Substitutions in a minibinder against a Cupriavidus WYL domain-containing protein

The target was a WYL domain-containing protein from Cupriavidus, or possibly one domain of it: MFRQHPVVPTDQSIELAGWLVMETELGERHLVGINLSRGSARVSSAIETLDASTMQVTTQTGHVYSLRGIGNVPMEAYLAWGLWCRNHAVLGWRDVTEEYETAMRAYLSGSDYLQ

The starting binder had 68 residues: MLAELYRKIKKAMKRLSRLPPRKVPPKYEKIYLKVEGKKVIIPVLLIEESDDEASYKFSMELSDSEEQ

This is the structural model for those sequences.
């Protein structure tokens, strides 16, 4: 069941930079990046929603991530994904980050309207 | 970052993902890479873990500055 989530204030979300999105063979998608407040690499639970207007992603466990920046994925994010995959027996994936970047750019191109 | 470093990191990611799964993920482990002919040891701590999510803290050491 999909529900619309309200905009979450930045201080109640996980700020994630250097992020990427990986899709597993089972079709679940995971956000990977650097938690700015903790300085740690994080792999999220399965993504449920994207709000391109706020650059916020919600996941099945109820966490909200505020995405910061595009590109320049750090070494730690890739290594975290590898470790997470090992620990969860994930043998195949693909990088789908461009889909999320494209959605955000498409929204920004159309956002000359009142919000 | 240089394209060669990224290629090696992505290879390491794939190599890690294909290791046998562990029933209990280790709290601490080391990742070994070779970059430009030097061994790089990257300690990693598992900070937070649940069924489908995890957080990791990494540090990087160069071999010419390491004490084993």
């Amino acid at each position: 069941m999909f529900r619309q989530h309200p905009v979450v204030p930045t201080d109640q979300s996980i700020e994630l930079a250097g992020w990427l999105v990986m899709e597993t063979e089972l079709g679940e998608r995971h956000l990977v990046g650097i938690n700015l407040s903790r300085g740690s690499a994080r792999v999220s639970s399965a993504i449920e929603t994207l709000d391109a207007s706020t650059m916020q992603v919600t996941t099945q466990t109820g966490h909200v991530y505020s995405l910061r920046g595009i590109g320049n994925v750090p070494m730690e994010a890739y290594l975290a994904w590898g470790l997470w995959c090992r620990n969860h027996a994930v043998l195949g994936w693909r990088d789908v980050t461009e889909e999320y970047e494209t959605a955000m750019r498409a929204y920004l191109s159309g956002s000359d309207y009142l919000q | 970052m240089l394209a060669e470093l990224y290629r090696k990191i992505k290879k390491a990611m794939k190599r890690l993902s294909r290791l046998p799964p562990r029933k209990v993920p280790p709290k601490y482990e080391k990742i070994y890479l070779k970059v430009e002919g030097k061994k790089v040891i990257i300690p990693v701590l598992l900070i937070e873990e649940s069924d489908d999510e995890a957080s990791y803290k990494f540090s990087m050491e160069l071999s010419d500055s390491e004490e084993q």

The site combined a target helix, Met75 to His88, with nearby Trp93 and the strand from Gly39 to Ser44. The binder laid its first helix against the target helix and paired its third strand with the target strand. All structures and binding effects here were computed and would need confirming by experiment. Each mutant was made from, and compared with, the best design so far, called the template.

The first mutant, Y56S, changed a third-strand tyrosine that paired with target Ala41, lay against Ala80 and Leu83, and hydrogen-bonded to the Trp84 backbone. It was predicted to bind far worse. The binder could not be placed reliably, perhaps because serine cannot fill the space between the target's strand and helix.

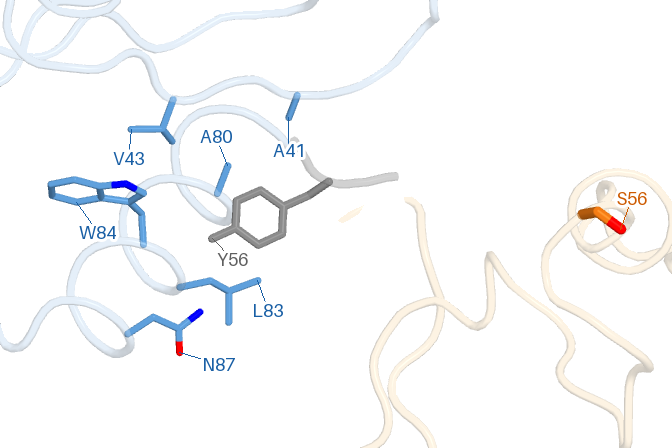
Y56S overlaid on the template's pose, with the old side chain gray, the new one orange, and target residues including Ala80, Leu83 and Trp84 blue. Dashes in these pictures mark polar contacts in a single prediction; the description keeps to bonds found in a majority of the models.

P20D replaced a loop proline that only grazed target Arg86. Predicted binding was much weaker. The aspartate found no lasting partner, and binder Ile31 left target Leu79. Proline's rigidity may have held the loop in shape.

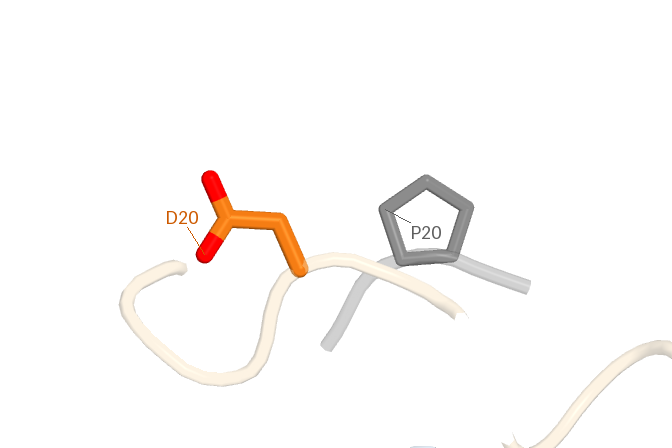
P20D, with no target residue near enough to draw.

K10V and M13I came together in the first helix, where Lys10 had touched target Tyr78, and Met13 target Tyr78, Trp81 and Trp93. The pair was expected to hurt. Val10 made no stable contact, while Ile13 met target Tyr78 and Leu79 but neither tryptophan. Shorter, branched side chains probably lacked the reach, though neither can be blamed alone.

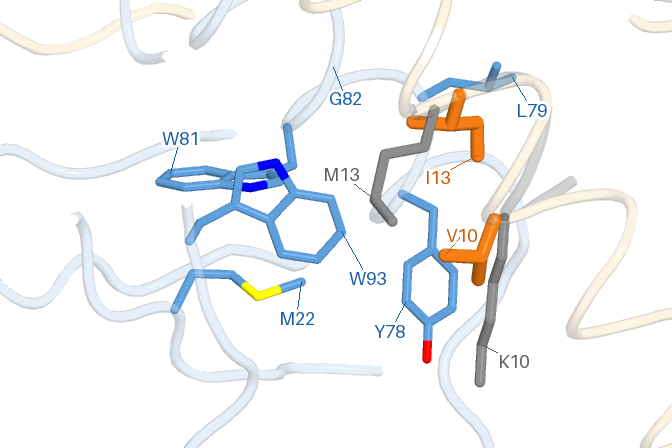
K10V and M13I with target Tyr78, Leu79, Trp81 and Trp93.

I31F and F58P altered two strands: Ile31 had rested on target Leu79, and Phe58 on target Ala41, Glu76, Leu79, Ala80 and Leu83. This mutant was predicted to bind far worse, and no dependable binding arrangement emerged. Proline could have disrupted the strand while removing a well-packed ring, but crowding by Phe31 was also possible.

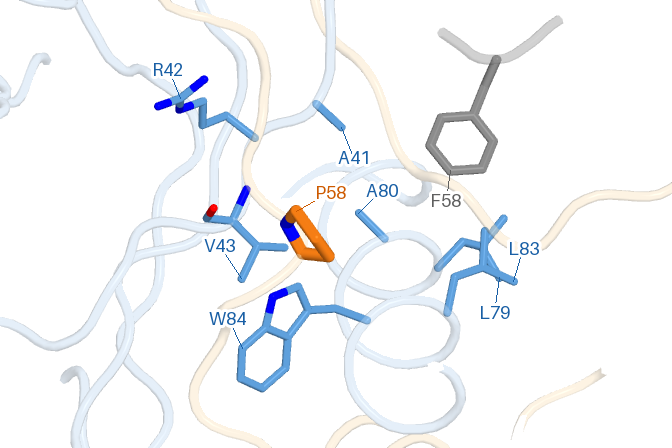
F58P overlaid on the template's pose, near target Ala41, Leu79, Ala80 and Leu83.

S17T added a methyl group to a first-helix serine lying against target Trp93. It was predicted to weaken binding greatly. Threonine also reached target Cys85, but binder Leu16 lost target Gly82 and Leu83, suggesting that even a little extra bulk disturbed the fit between the helices.

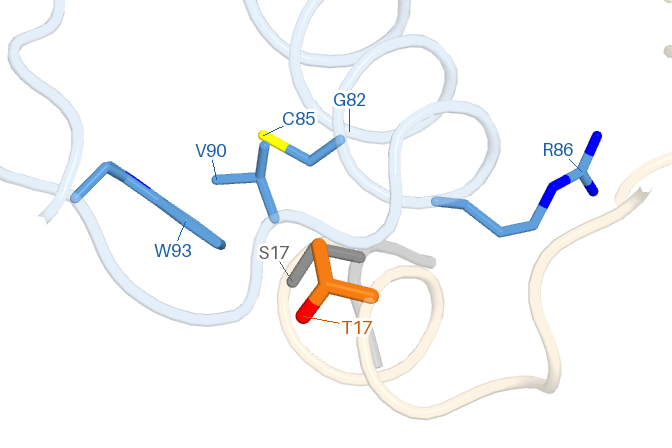
S17T with target Gly82, Cys85 and Trp93.

A12L enlarged a helix residue that had just brushed target Leu79. Predicted binding hardly moved, and the template was kept. Leucine settled against Leu79 while binder Ile9 lost target Tyr78, so the changes may have cancelled.

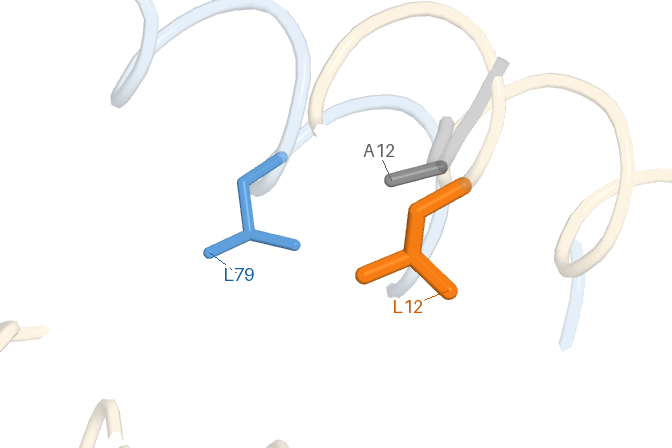
A12L beside target Leu79.

S17L put leucine in place of the serine facing target Trp93. It was expected to hurt badly. Leucine touched target Cys85, Leu91 and Trp93, but binder Lys10, Lys14 and Leu16 all lost contacts. Local packing apparently came at the expense of the rest of the helix.

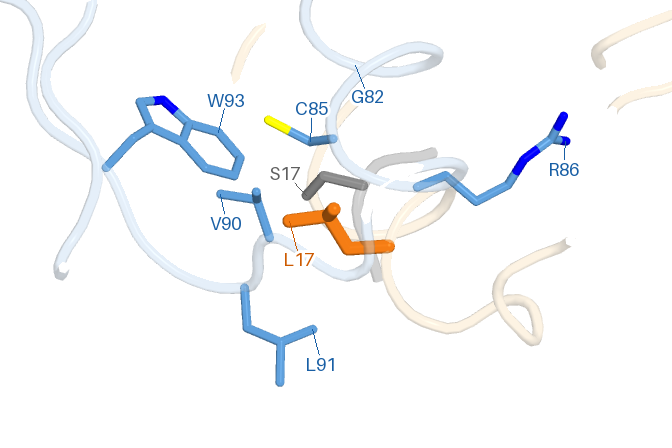
S17L with target Cys85, Leu91 and Trp93.

E53K reversed a third-strand charge. Glu53 had formed a salt bridge with target Arg42, touched Ser44, and hydrogen-bonded to Thr61 and His63. Predicted binding was about the same, so the template stood. Lysine lay against target Arg42, Ser44 and His63 despite sharing the arginine's charge, implying that the glutamate's polar contacts brought little net benefit.

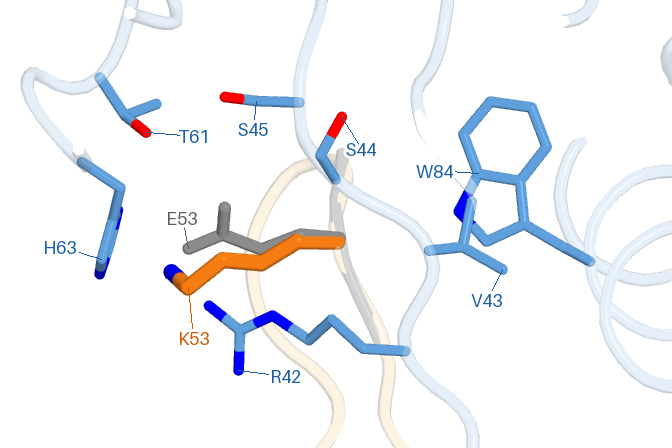
E53K with target Arg42, Ser44, Thr61 and His63.

S17Y introduced an aromatic ring where serine had met target Trp93. The mutant was predicted to bind much worse. Tyrosine contacted target Gly82, Cys85 and Trp93, while binder Met13 lost target Trp81 and Trp93, presumably displaced as the helix accommodated the ring.

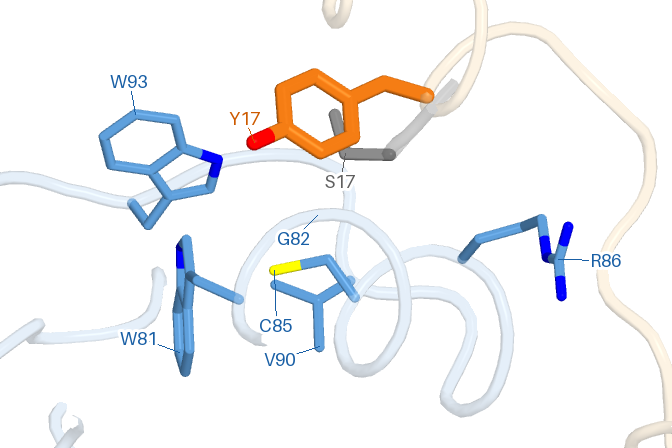
S17Y with target Trp81, Gly82, Cys85 and Trp93.

E53G removed the side chain that engaged target Arg42, Ser44, Thr61 and His63. It was predicted to strengthen binding, and this mutant became the template. Glycine scarcely touched the target, but binder Pro20, Arg22 and Glu49 gained hydrogen bonds to target Arg86, Asn87 and His88, respectively, while binder Glu29 lost its salt bridge to Arg86. Glycine may have let the strand and preceding loop settle more comfortably.

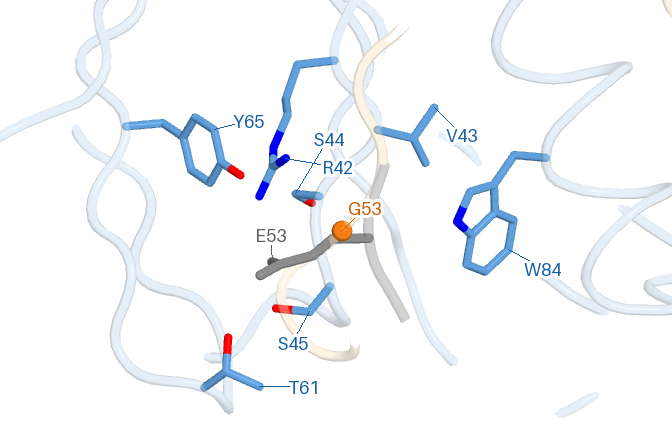
E53G with target Arg42, Val43, Ser44 and Ser45.

I9A and K14R changed the first helix, where Ile9 had touched target Met75, Tyr78 and Leu79, and Lys14 target Trp93. Together they were expected to help, and both joined Gly53 in the template. Alanine retained Met75 and Leu79, and arginine stayed on Trp93. Alanine's preference for helices or arginine's broad contact with an aromatic ring could explain the gain, but neither was tested alone.

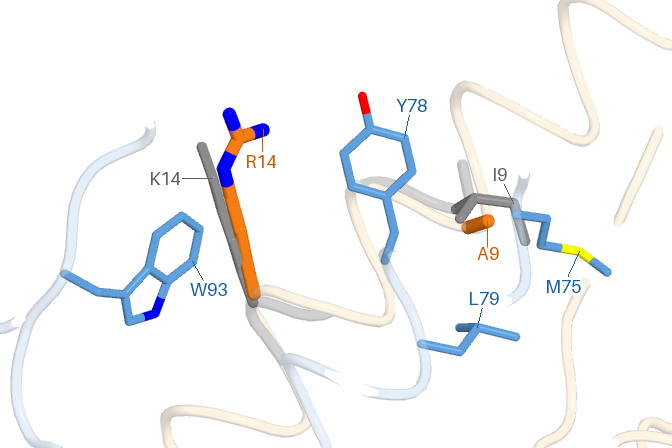
I9A and K14R with target Met75, Tyr78, Leu79 and Trp93.

Y6K and K8E lay earlier in that helix. Tyr6 had packed against and hydrogen-bonded to target Tyr78, whereas Lys8 had no regular target partner. Predicted binding was essentially unchanged, and neither was kept. Lys6 still touched target Tyr78 and bonded to the Val73 backbone, plausibly an even exchange, while binder Glu8 stayed clear of the target.

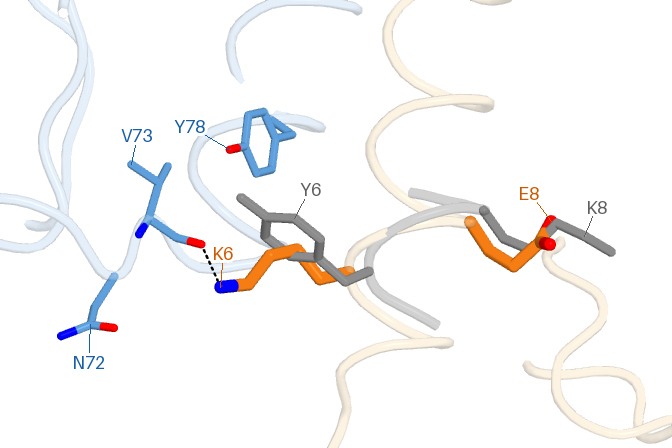
Y6K and K8E with target Asn72, Val73 and Tyr78.

S17Q was paired with M60V. In this template Ser17 touched target Cys85 and hydrogen-bonded to Trp93, while third-strand Met60 rested on target Met75. Predicted binding was weaker. Glutamine bonded to target Trp93 and the Leu91 backbone, but valine nearly lost Met75. Either the extra bulk at 17 or the shorter reach at 60 could have been responsible.

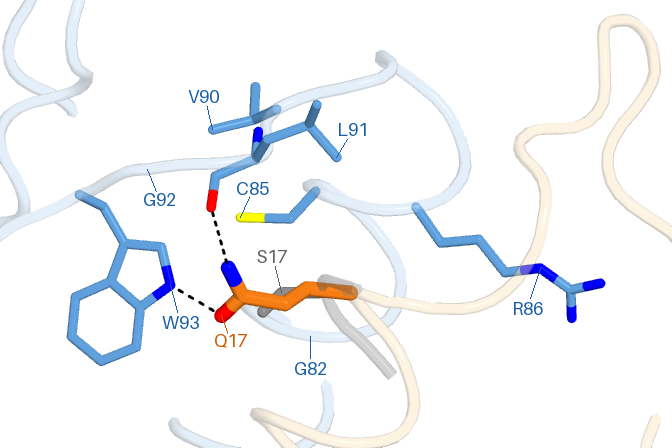
S17Q with target Cys85, Leu91 and Trp93.

P43N replaced a second-strand proline that made no persistent target contact. It was expected to make little difference and was not retained. Asparagine made no such contact either, consistent with a position outside the interface.

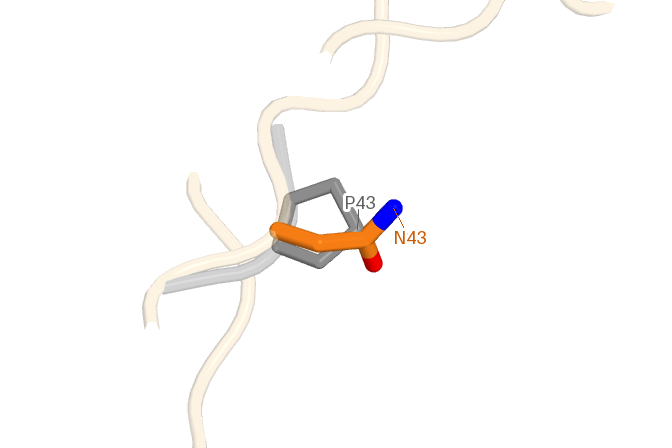
P43N, with no target residue within drawing range.

Y6K alone revisited the tyrosine on target Tyr78. The mutant was predicted to bind about as well as the template, which stayed. Lysine again touched target Tyr78 and bonded to the Val73 backbone. Binder Pro20 and Arg22 lost their hydrogen bonds as Glu29 regained target Arg86, suggesting that these polar arrangements were roughly interchangeable.

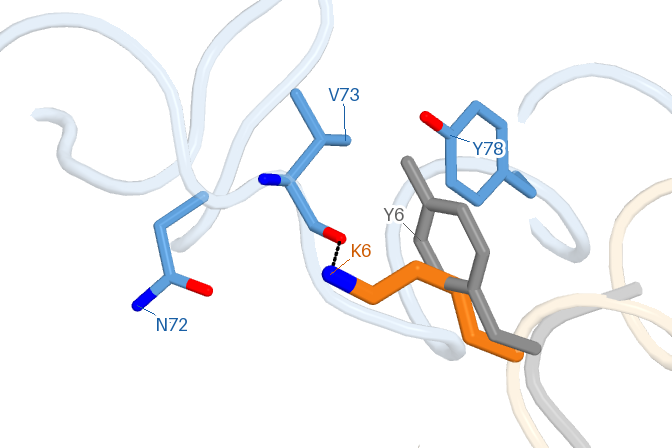
Y6K with target Asn72, Val73 and Tyr78.

F58Y added a hydroxyl to the ring seated among target Ala41, Glu76, Leu79, Ala80 and Leu83. It was predicted to weaken binding. Tyrosine hydrogen-bonded to the Glu76 and Ala80 backbones but lost packing against Ala80 and Leu83. This largely nonpolar pocket probably could not house the hydroxyl without shifting the ring.

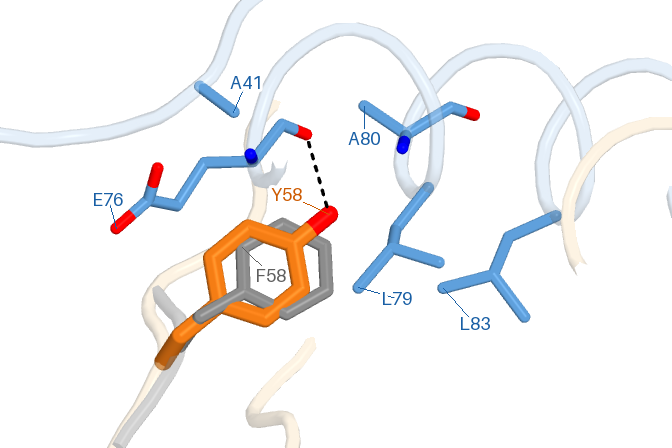
F58Y with target Ala41, Glu76, Leu79, Ala80 and Leu83.

G53E restored glutamate where glycine had only skimmed target Arg42 through Ser45. The reversal was expected to hurt. The salt bridge to target Arg42 returned, with hydrogen bonds to Thr61, His63 and Tyr65, while binder Pro20 and Arg22 lost theirs. This supported the idea that glycine's small size or flexibility was worth more than those side-chain bonds.

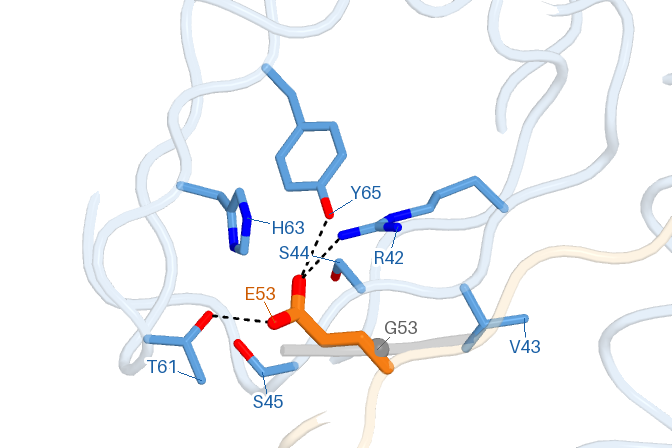
G53E with target Arg42, Thr61, His63 and Tyr65.

Y6K was next combined with D52G. Tyr6 had engaged target Tyr78, and loop residue Asp52 had hydrogen-bonded to target Arg42, Ser45 and Thr61 and touched His63. Predicted binding held level, and the template was unchanged. Lysine kept Tyr78, and glycine made only glancing contacts. Binder Asp51 now touched target Thr61, possibly compensating.

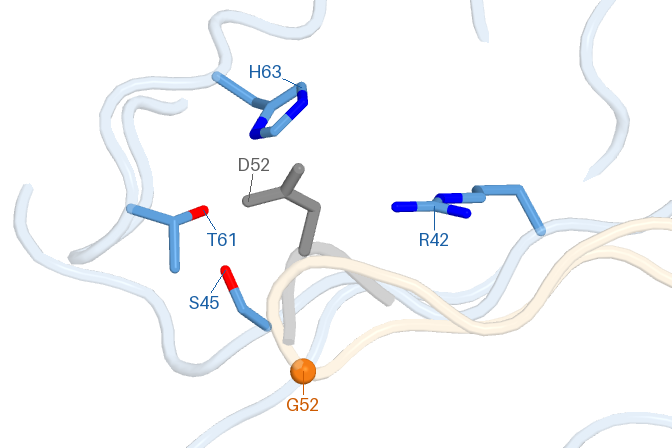
D52G with target Arg42, Ser45, Thr61 and His63.

R14A and Y56L replaced the arginine on target Trp93 and the tyrosine on target Ala80 and Leu83. The mutant was predicted to bind worse. Alanine hardly reached Trp93, and leucine kept the backbone bond to target Ala41 but lost the helix contacts. Binder Lys57 also lost its bond to target Arg38. Reduced packing was the likely cause, although each substitution's share was unresolved.

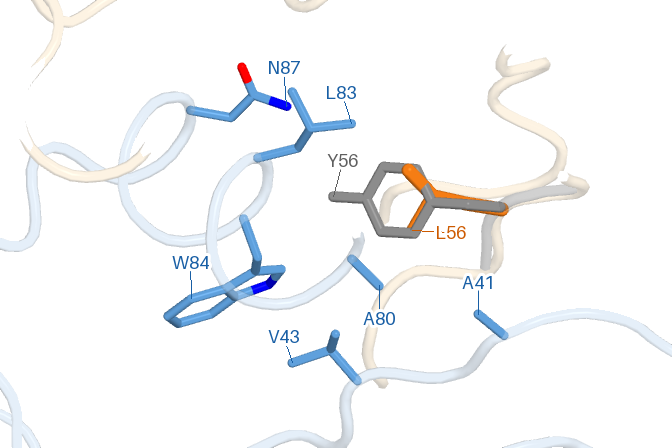
Y56L with target Ala41, Ala80, Leu83 and Trp84.

The best design carried I9A, K14R and E53G, and was predicted to bind far better than the starting binder: MLAELYRKAKKAMRRLSRLPPRKVPPKYEKIYLKVEGKKVIIPVLLIEESDDGASYKFSMELSDSEEQ

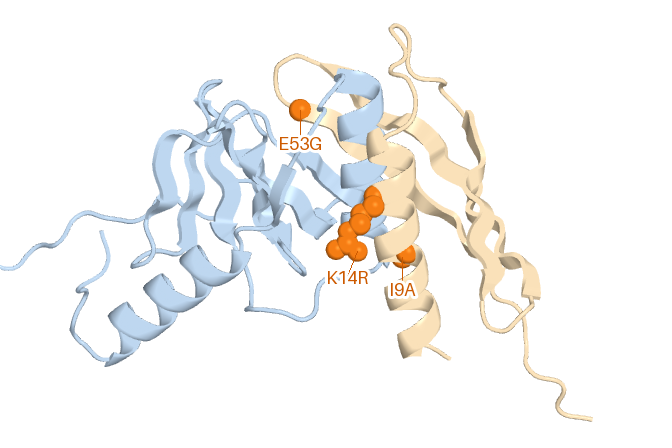
The final complex, with the target pale blue, the binder pale orange, and side chains differing from the start as orange spheres.

Against this target, the predictions favored a binder strand paired through Ala54 and Tyr56 to target Val43 and Ala41, with the rings of binder Tyr56 and Phe58 against target Ala80 and Leu83. On the binder helix they favored a long, flexible Met13 reaching target Trp81 and Trp93, a small serine at 17, and Ala9 together with Arg14. Proline was preferred to aspartate at binder position 20, and glycine to either charged residue at 53, while positions 6, 8, 12, 43 and 52 tolerated the substitutions tried.

The predictions disfavored enlarging binder Ser17, adding a hydroxyl to Phe58, and the mutants that removed either strand ring or shortened Lys10 and Met13 together. An added contact was a poor guide on its own, since several came with losses elsewhere along the interface.